The surface that the binder covers on this target, an SCP2 domain-containing protein from a Candidatus Lokiarchaeota archaeon, is built mostly from helices, with a few loop residues alongside. It mixes glutamates and aspartates with methionines, leucines and small residues such as serine and alanine.

The target's sequence: MGILDEIKSKLDVYKKASLENEGLKEEFEDMAMLDMDFLGQIILSDANAKLWLKFKEGKIDYGEGEINNPTLTFTTNLATFKGIIFGEVEISSAHEAGDVAFDGEPEILMDFQAITSVINEFLLN

The starting design, a helical minibinder of 63 residues: MTKEEKKGLWVLRFYKKQIAKAGLGEPPKELKEAMEELKKAPESKEKRIRLKKAYVKWINANR

Structure prediction before any mutation:
């Protein structure tokens, strides 16, 4: 299984947890009430691949390809993005190291980071 | 309370938990000041961003 397949498998877990984990659903409902929504475009340069990741109404969804009007765009590589979604790499550290480029409001980047931190806490893996 | 104030308080709660989980002992003055500034003005987007930056700086310095 390649790194892209591992990323997609983890995003499937994210999506399923946002629908089925009661503790996570409660936390995500609070975050949604605080307008912490985002629509993220992920560009994986070393794989010549694009993903999108959405948090809206307390739920996570994702897919392949381009999406219109993203609120945040990440340009990164497979290993770095895998580390981010597995909770092993902190996004701002990766950005300072030059491993991630982003376009979007800094607060939306914080919202993305908060959402990934919360979900990895609940999943423990 | 306004939505912006609620978001500021949520951010404070979130980063307090992250600091405790980091296990790095007492946070530096810059981080403590950023938290106090946000407490005084929880509606401030600028102070939410300042707090995040101070936290990231601390974590990176102690990796």
């Amino acid at each position: 299984m390649g790194i892209l397949d591992e990323i997609k498998s983890k995003l499937d877990v994210y999506k399923k947890a946002s629908l089925e984990n009661e503790g996570l659903k409660e936390e995500f409902e609070d975050m949604a009430m605080l307008d912490m929504d985002f629509l993220g475009q992920i560009i994986l340069s070393d794989a010549n691949a694009k993903l999108w990741l959405k948090f809206k109404e307390g739920k996570i969804d994702y897919g392949e390809g381009e999406i219109n009007n993203p609120t945040l765009t990440f340009t990164t590589n497979l290993a770095t993005f895998k580390g981010i979604i597995f909770g092993e790499v902190e996004i701002s550290s990766a950005h300072e190291a030059g491993d991630v480029a982003f376009d979007g409001e800094p607060e939306i980047l914080m919202d993305f980071q908060a959402i990934t931190s919360v979900i990895n806490e609940f999943l423990l893996n | 309370m306004t939505k912006e104030e609620k978001k500021g308080l949520w951010v404070l709660r979130f980063y307090k938990k992250q600091i405790a989980k980091a296990g790095l002992g007492e946070p530096p003055k810059e981080l403590k000041e950023a938290m106090e500034e946000l407490k005084k003005a929880p509606e401030s987007k600028e102070k939410r961003i300042r707090l995040k930056k101070a936290y990231v700086k601390w974590i990176n310095a102690n990796r």

All the structures and effects described here were computed, and none was confirmed by experiment.

The first mutant, F14T, was predicted to bind worse than the starting design. It exchanged an aromatic ring in the binder's first helix for a small polar side chain. Neither design could be placed reliably on the target, so the loss could not be traced to a contact.

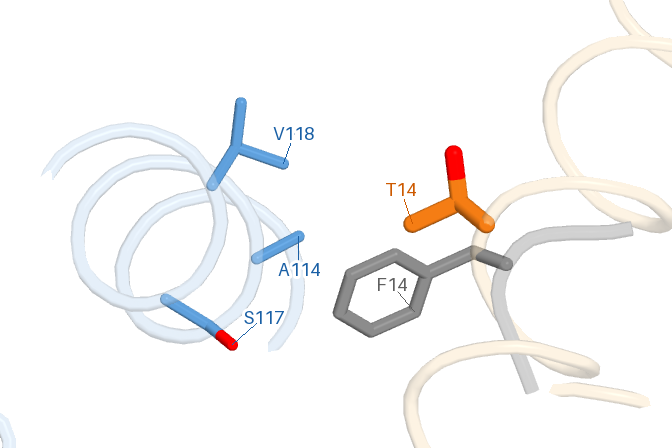
F14T is shown with the old side chain in gray, the new one in orange, and target residues Ala114, Ser117 and Val118 in blue. Here and below, any dashes link polar atoms that lie close in one sampled model; only those that persist from model to model count as bonds in the text.

V56I, in the third helix, left predicted binding about the same. Isoleucine added one carbon to an already branched, nonpolar side chain, and the binder's placement remained uncertain.

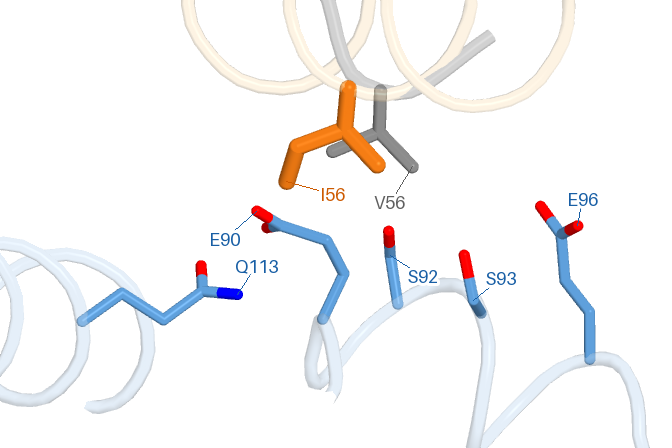
V56I is shown with target residues including Ser92, Ser93 and Glu96.

Y15V also made no appreciable difference to predicted binding. It removed a large ring from the first helix, but without a dependable model of the complex, this said little about what the ring could do at an interface.

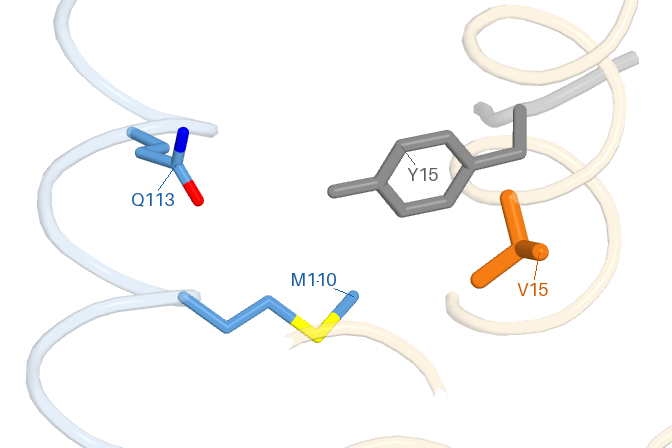
Y15V appears with the target's Met110 and Gln113.

K7I brought a predicted loss. A flexible, positively charged side chain in the first helix became a branched hydrocarbon. Giving up positive charge may have been costly against an acidic surface, although no trustworthy contacts were available to show it.

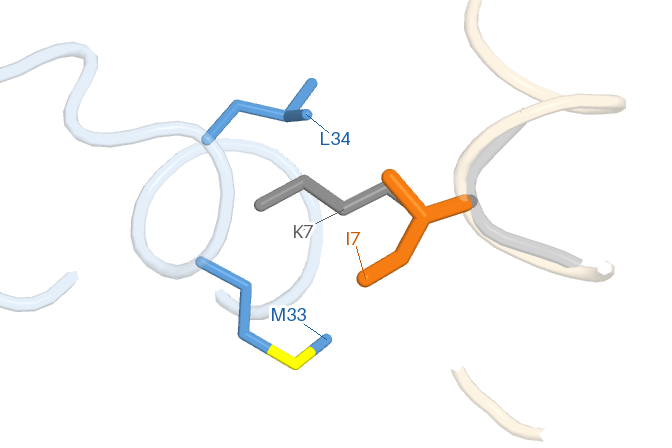
K7I is shown with target Met33 and Leu34, the old binder laid onto the new pose.

Y15L was predicted to weaken binding. Leucine, like valine, is nonpolar and lacks the ring, yet the two fared differently at this position. The uncertain structures offered no explanation.

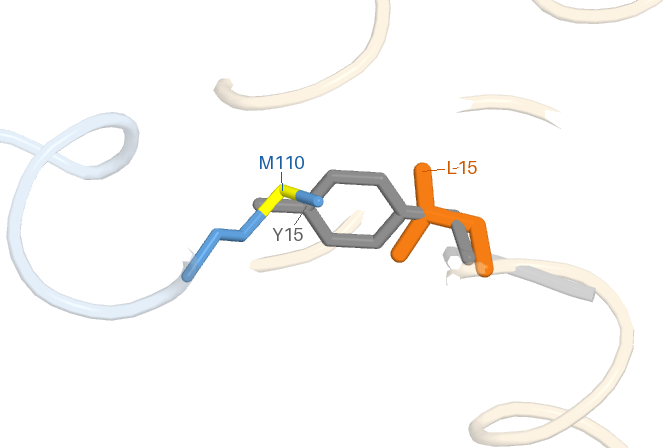
Y15L is drawn with the target's Met110.

With K6I, the binder was expected to bind worse. This replacement also took a positive charge from the first helix, but the mutant had no well-defined position on the target, so an electrostatic cause was only a guess.

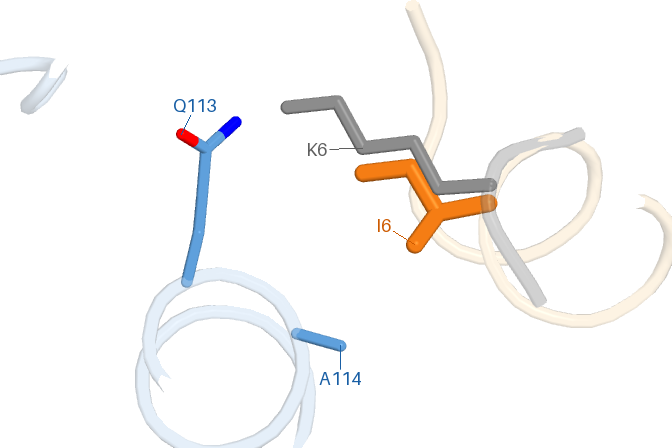
K6I appears with target Gln113 and Ala114, the old binder superimposed on the new pose.

K7N gave a predicted loss as well, again with no reliable contacts to inspect. Asparagine is polar but short and neutral, which suggested that polarity alone could not stand in for the binder's Lys7.

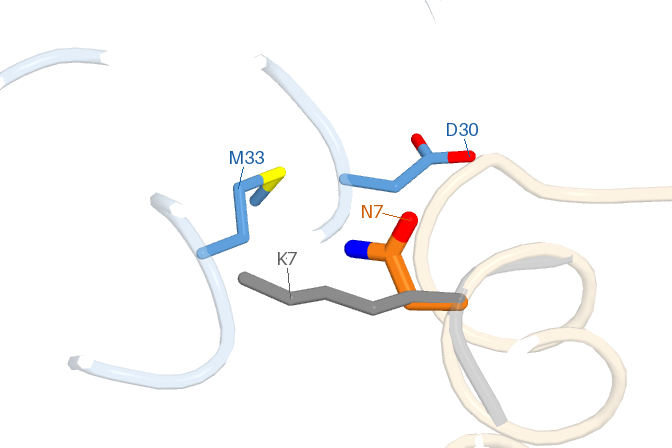
K7N is shown with target Asp30 and Met33, the old binder overlaid on the new pose.

Predicted binding was essentially unchanged by R63L. Trading charge for a nonpolar side chain in the loop at the binder's C-terminus left the arrangement of the two proteins unresolved.

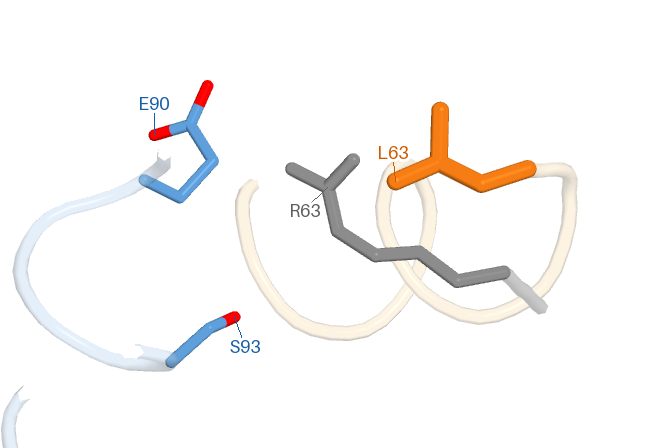
R63L is drawn with the target's Glu90 and Ser93.

The K7F mutant was predicted to bind worse. Its placement was also uncertain, but an aromatic ring had now joined the aliphatic and polar side chains as a poor substitute for this lysine. The starting design remained the best design so far.

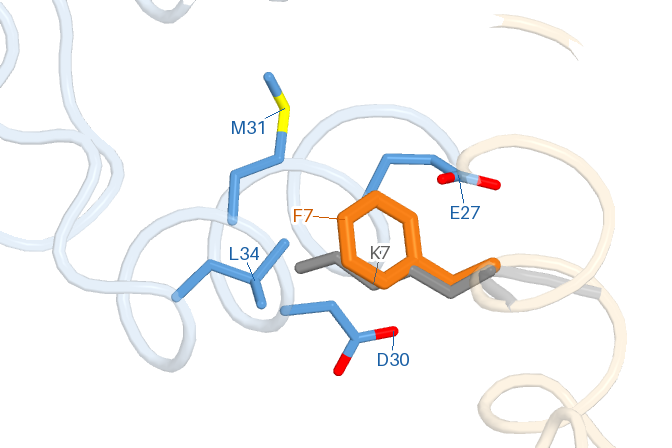
K7F appears with target Glu27, Asp30, Met31 and Leu34, the old binder laid onto the new pose.

K17R was predicted to strengthen binding greatly. The binder now took up a well-defined position, with Arg17 in its first helix forming a salt bridge to the target's Glu121. Lysine is positive too, so charge alone could not account for the change. Arginine reaches slightly farther, and its flat guanidinium group can donate hydrogen bonds to both oxygens of a carboxylate, which may have helped anchor the helix. This mutant became the best design so far.

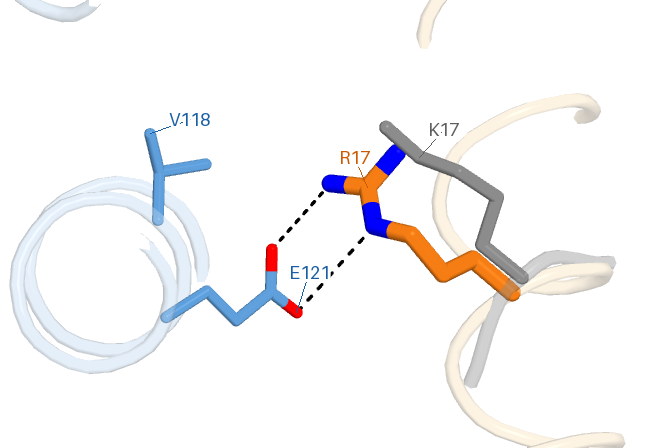
K17R is shown with the target's Val118 and Glu121.

Adding V56T produced a further predicted gain. Both the old valine and the new threonine rested against the target's Ser92, so the contacts did not explain it. Threonine keeps valine's shape while exchanging a methyl for a hydroxyl, which plausibly suited a polar neighbor. The earlier, neutral V56I was compatible with that idea, though it was tried before the binder had a settled position. K17R+V56T was carried forward.

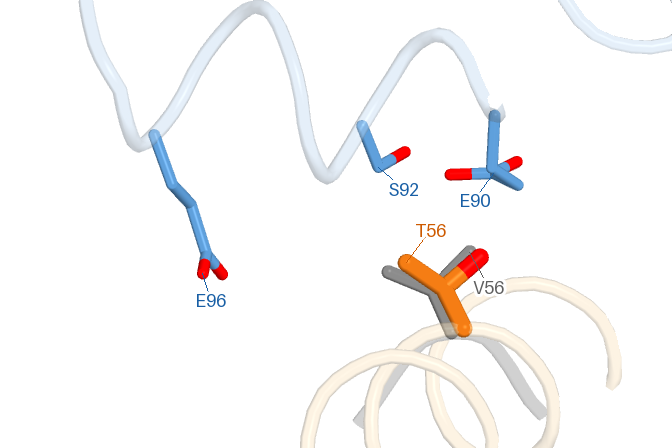
V56T appears with target residues Glu90, Ser92 and Glu96.

On that background, K7E caused a large predicted loss. In the best design so far, the binder's Lys7 lay against target Met36 and formed salt bridges with target Glu107 and Asp111. With glutamate there, the complex could no longer be modelled with confidence. Reversing the charge probably turned attraction to those carboxylates into repulsion.

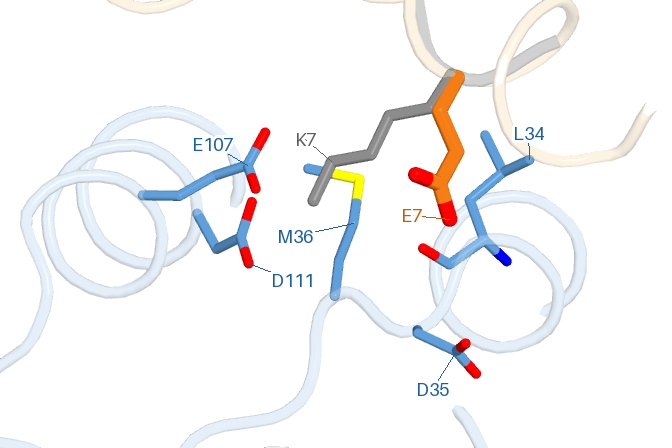
K7E is shown with target residues including Met36, Glu107 and Asp111, the mutant laid onto the earlier design's pose.

K7H was predicted to bind far worse too. Histidine touched the target's Leu34 but kept neither the Met36 contact nor the salt bridges. The rest of the interface shifted: binder Lys3 no longer rested on target Leu34 and Asp35, and target Val118 met binder Phe14 instead of Trp10. Binder Lys52 picked up salt bridges to target Glu107 and Asp111, evidently without making up the difference. Histidine is shorter than lysine and mostly uncharged near neutral pH, so every replacement tried at position 7 was consistent with a need for a long, positive side chain. Lys7 stayed.

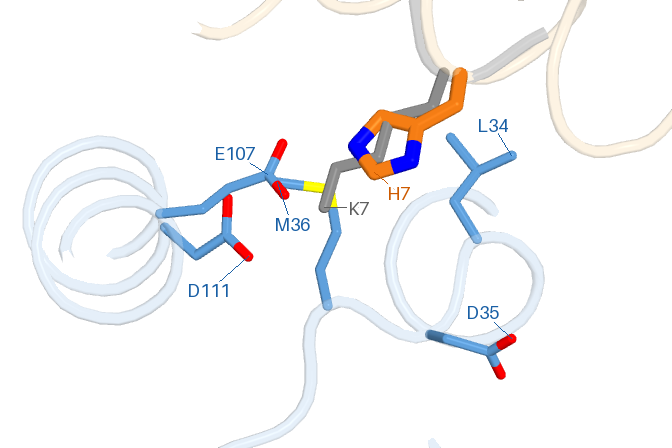
K7H is drawn with the target's Leu34, Asp35, Met36, Glu107 and Asp111.

K52M yielded a large predicted gain. Lys52, in the binder's third helix, had hydrogen-bonded to target Ser92 and leaned on target Met110. Methionine gave up the hydrogen bond and nestled against both Leu109 and Met110 of the target. The binder's Val11, Tyr15 and Arg48 also came into contact with that same Met110. A flexible, uncharged side chain probably suited this nonpolar patch because it could be covered without the cost of stripping water from a charge, letting both helices close around the target's methionine. K17R+V56T+K52M became the best design so far.

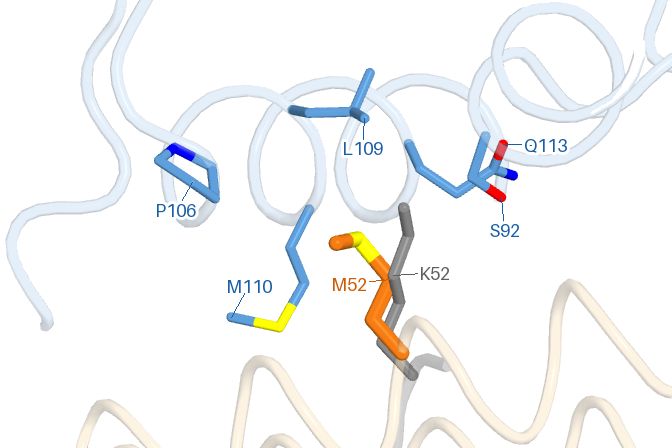
K52M appears with target residues including Ser92, Leu109 and Met110.

I49Y was predicted to weaken binding relative to that design. Ile49, in the binder's third helix, had contacted target Pro106 and Glu107, whereas tyrosine kept only Pro106. Elsewhere, binder Tyr15 parted from target Met110, binder Met52 parted from target Leu109, and binder Asn60 lost its hydrogen bond to the backbone of target Ser93. Such scattered losses suggested that the bulkier ring nudged the binder out of a close fit. Isoleucine was retained.

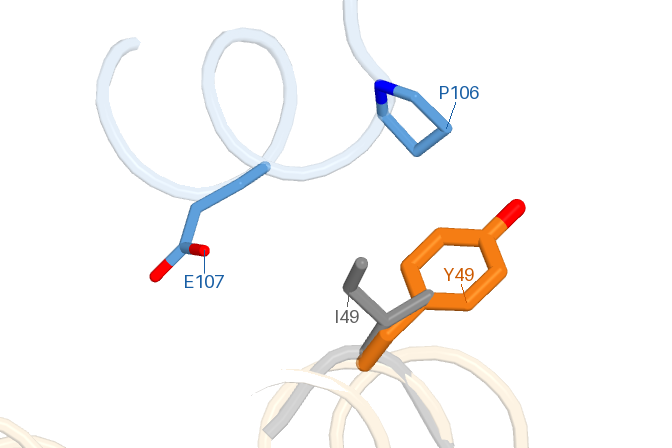
I49Y is shown with the target's Pro106 and Glu107.

Y15E led to a predicted loss. The binder's Tyr15 had lain against target Met110, while glutamate found no lasting partner, and binder Val11 lost touch with Met110 as well. The backbone of target Ser93 now hydrogen-bonded to binder Arg63 in place of Asn60. A carboxylate was probably a poor match for a nonpolar patch on an acidic surface, and the replacement was not kept.

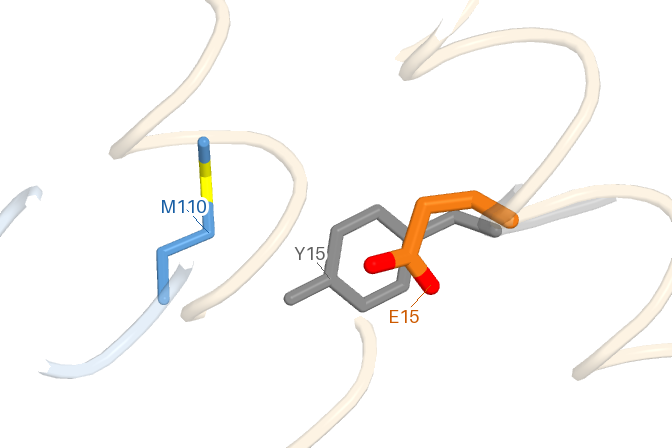
Y15E is drawn with the target's Met110.

The best design overall was K17R+V56T+K52M, which had a confidently modelled interface and was predicted to bind far better than the starting design.

Its sequence: MTKEEKKGLWVLRFYKRQIAKAGLGEPPKELKEAMEELKKAPESKEKRIRLMKAYTKWINANR

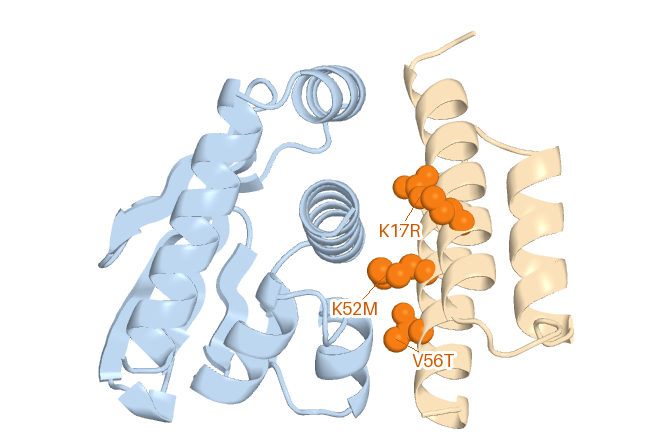
The whole final complex is shown with the target in pale blue, the binder in pale orange, and the side chains from K17R+V56T+K52M as orange spheres.

Taken together, the predictions favored a binder that presented two helices, with nonpolar side chains over the target's methionines and long positive ones reaching its carboxylates. The best evidence for the charged positions came from binder Arg17, paired with target Glu121, and binder Lys7, paired with target Glu107 and Asp111. In the final model, the binder's Lys3, Lys21 and Arg48 added salt bridges to target Asp35, Glu121 and Glu107, respectively, though none of these was tested by replacement.

Around target Leu109 and Met110, the predictions favored methionine at binder position 52, supported by Val11 and Tyr15, with the compact Ile49 nearby. A strict need for a ring at position 15 was not established, since valine made no difference in the starting design. The binder's Trp10, never varied, lay among target Met31, Leu34, Met36, Ala114 and Val118 and hydrogen-bonded to Glu27, while binder Phe14 covered target Ala114 and Ser117. Toward the end of the third helix, the preference was for polar groups: threonine was favored over valine at position 56, and in the final model binder Tyr55, Thr56 and Asn60 hydrogen-bonded to target Glu90, Ser92 and Ser93, respectively.

The predictions argued against a neutral or negative residue at binder position 7, an acid at 15 and a bulky ring at 49. On the weaker evidence of uncertain structures, they also disfavored isoleucine at 6, threonine at 14 and leucine at 15.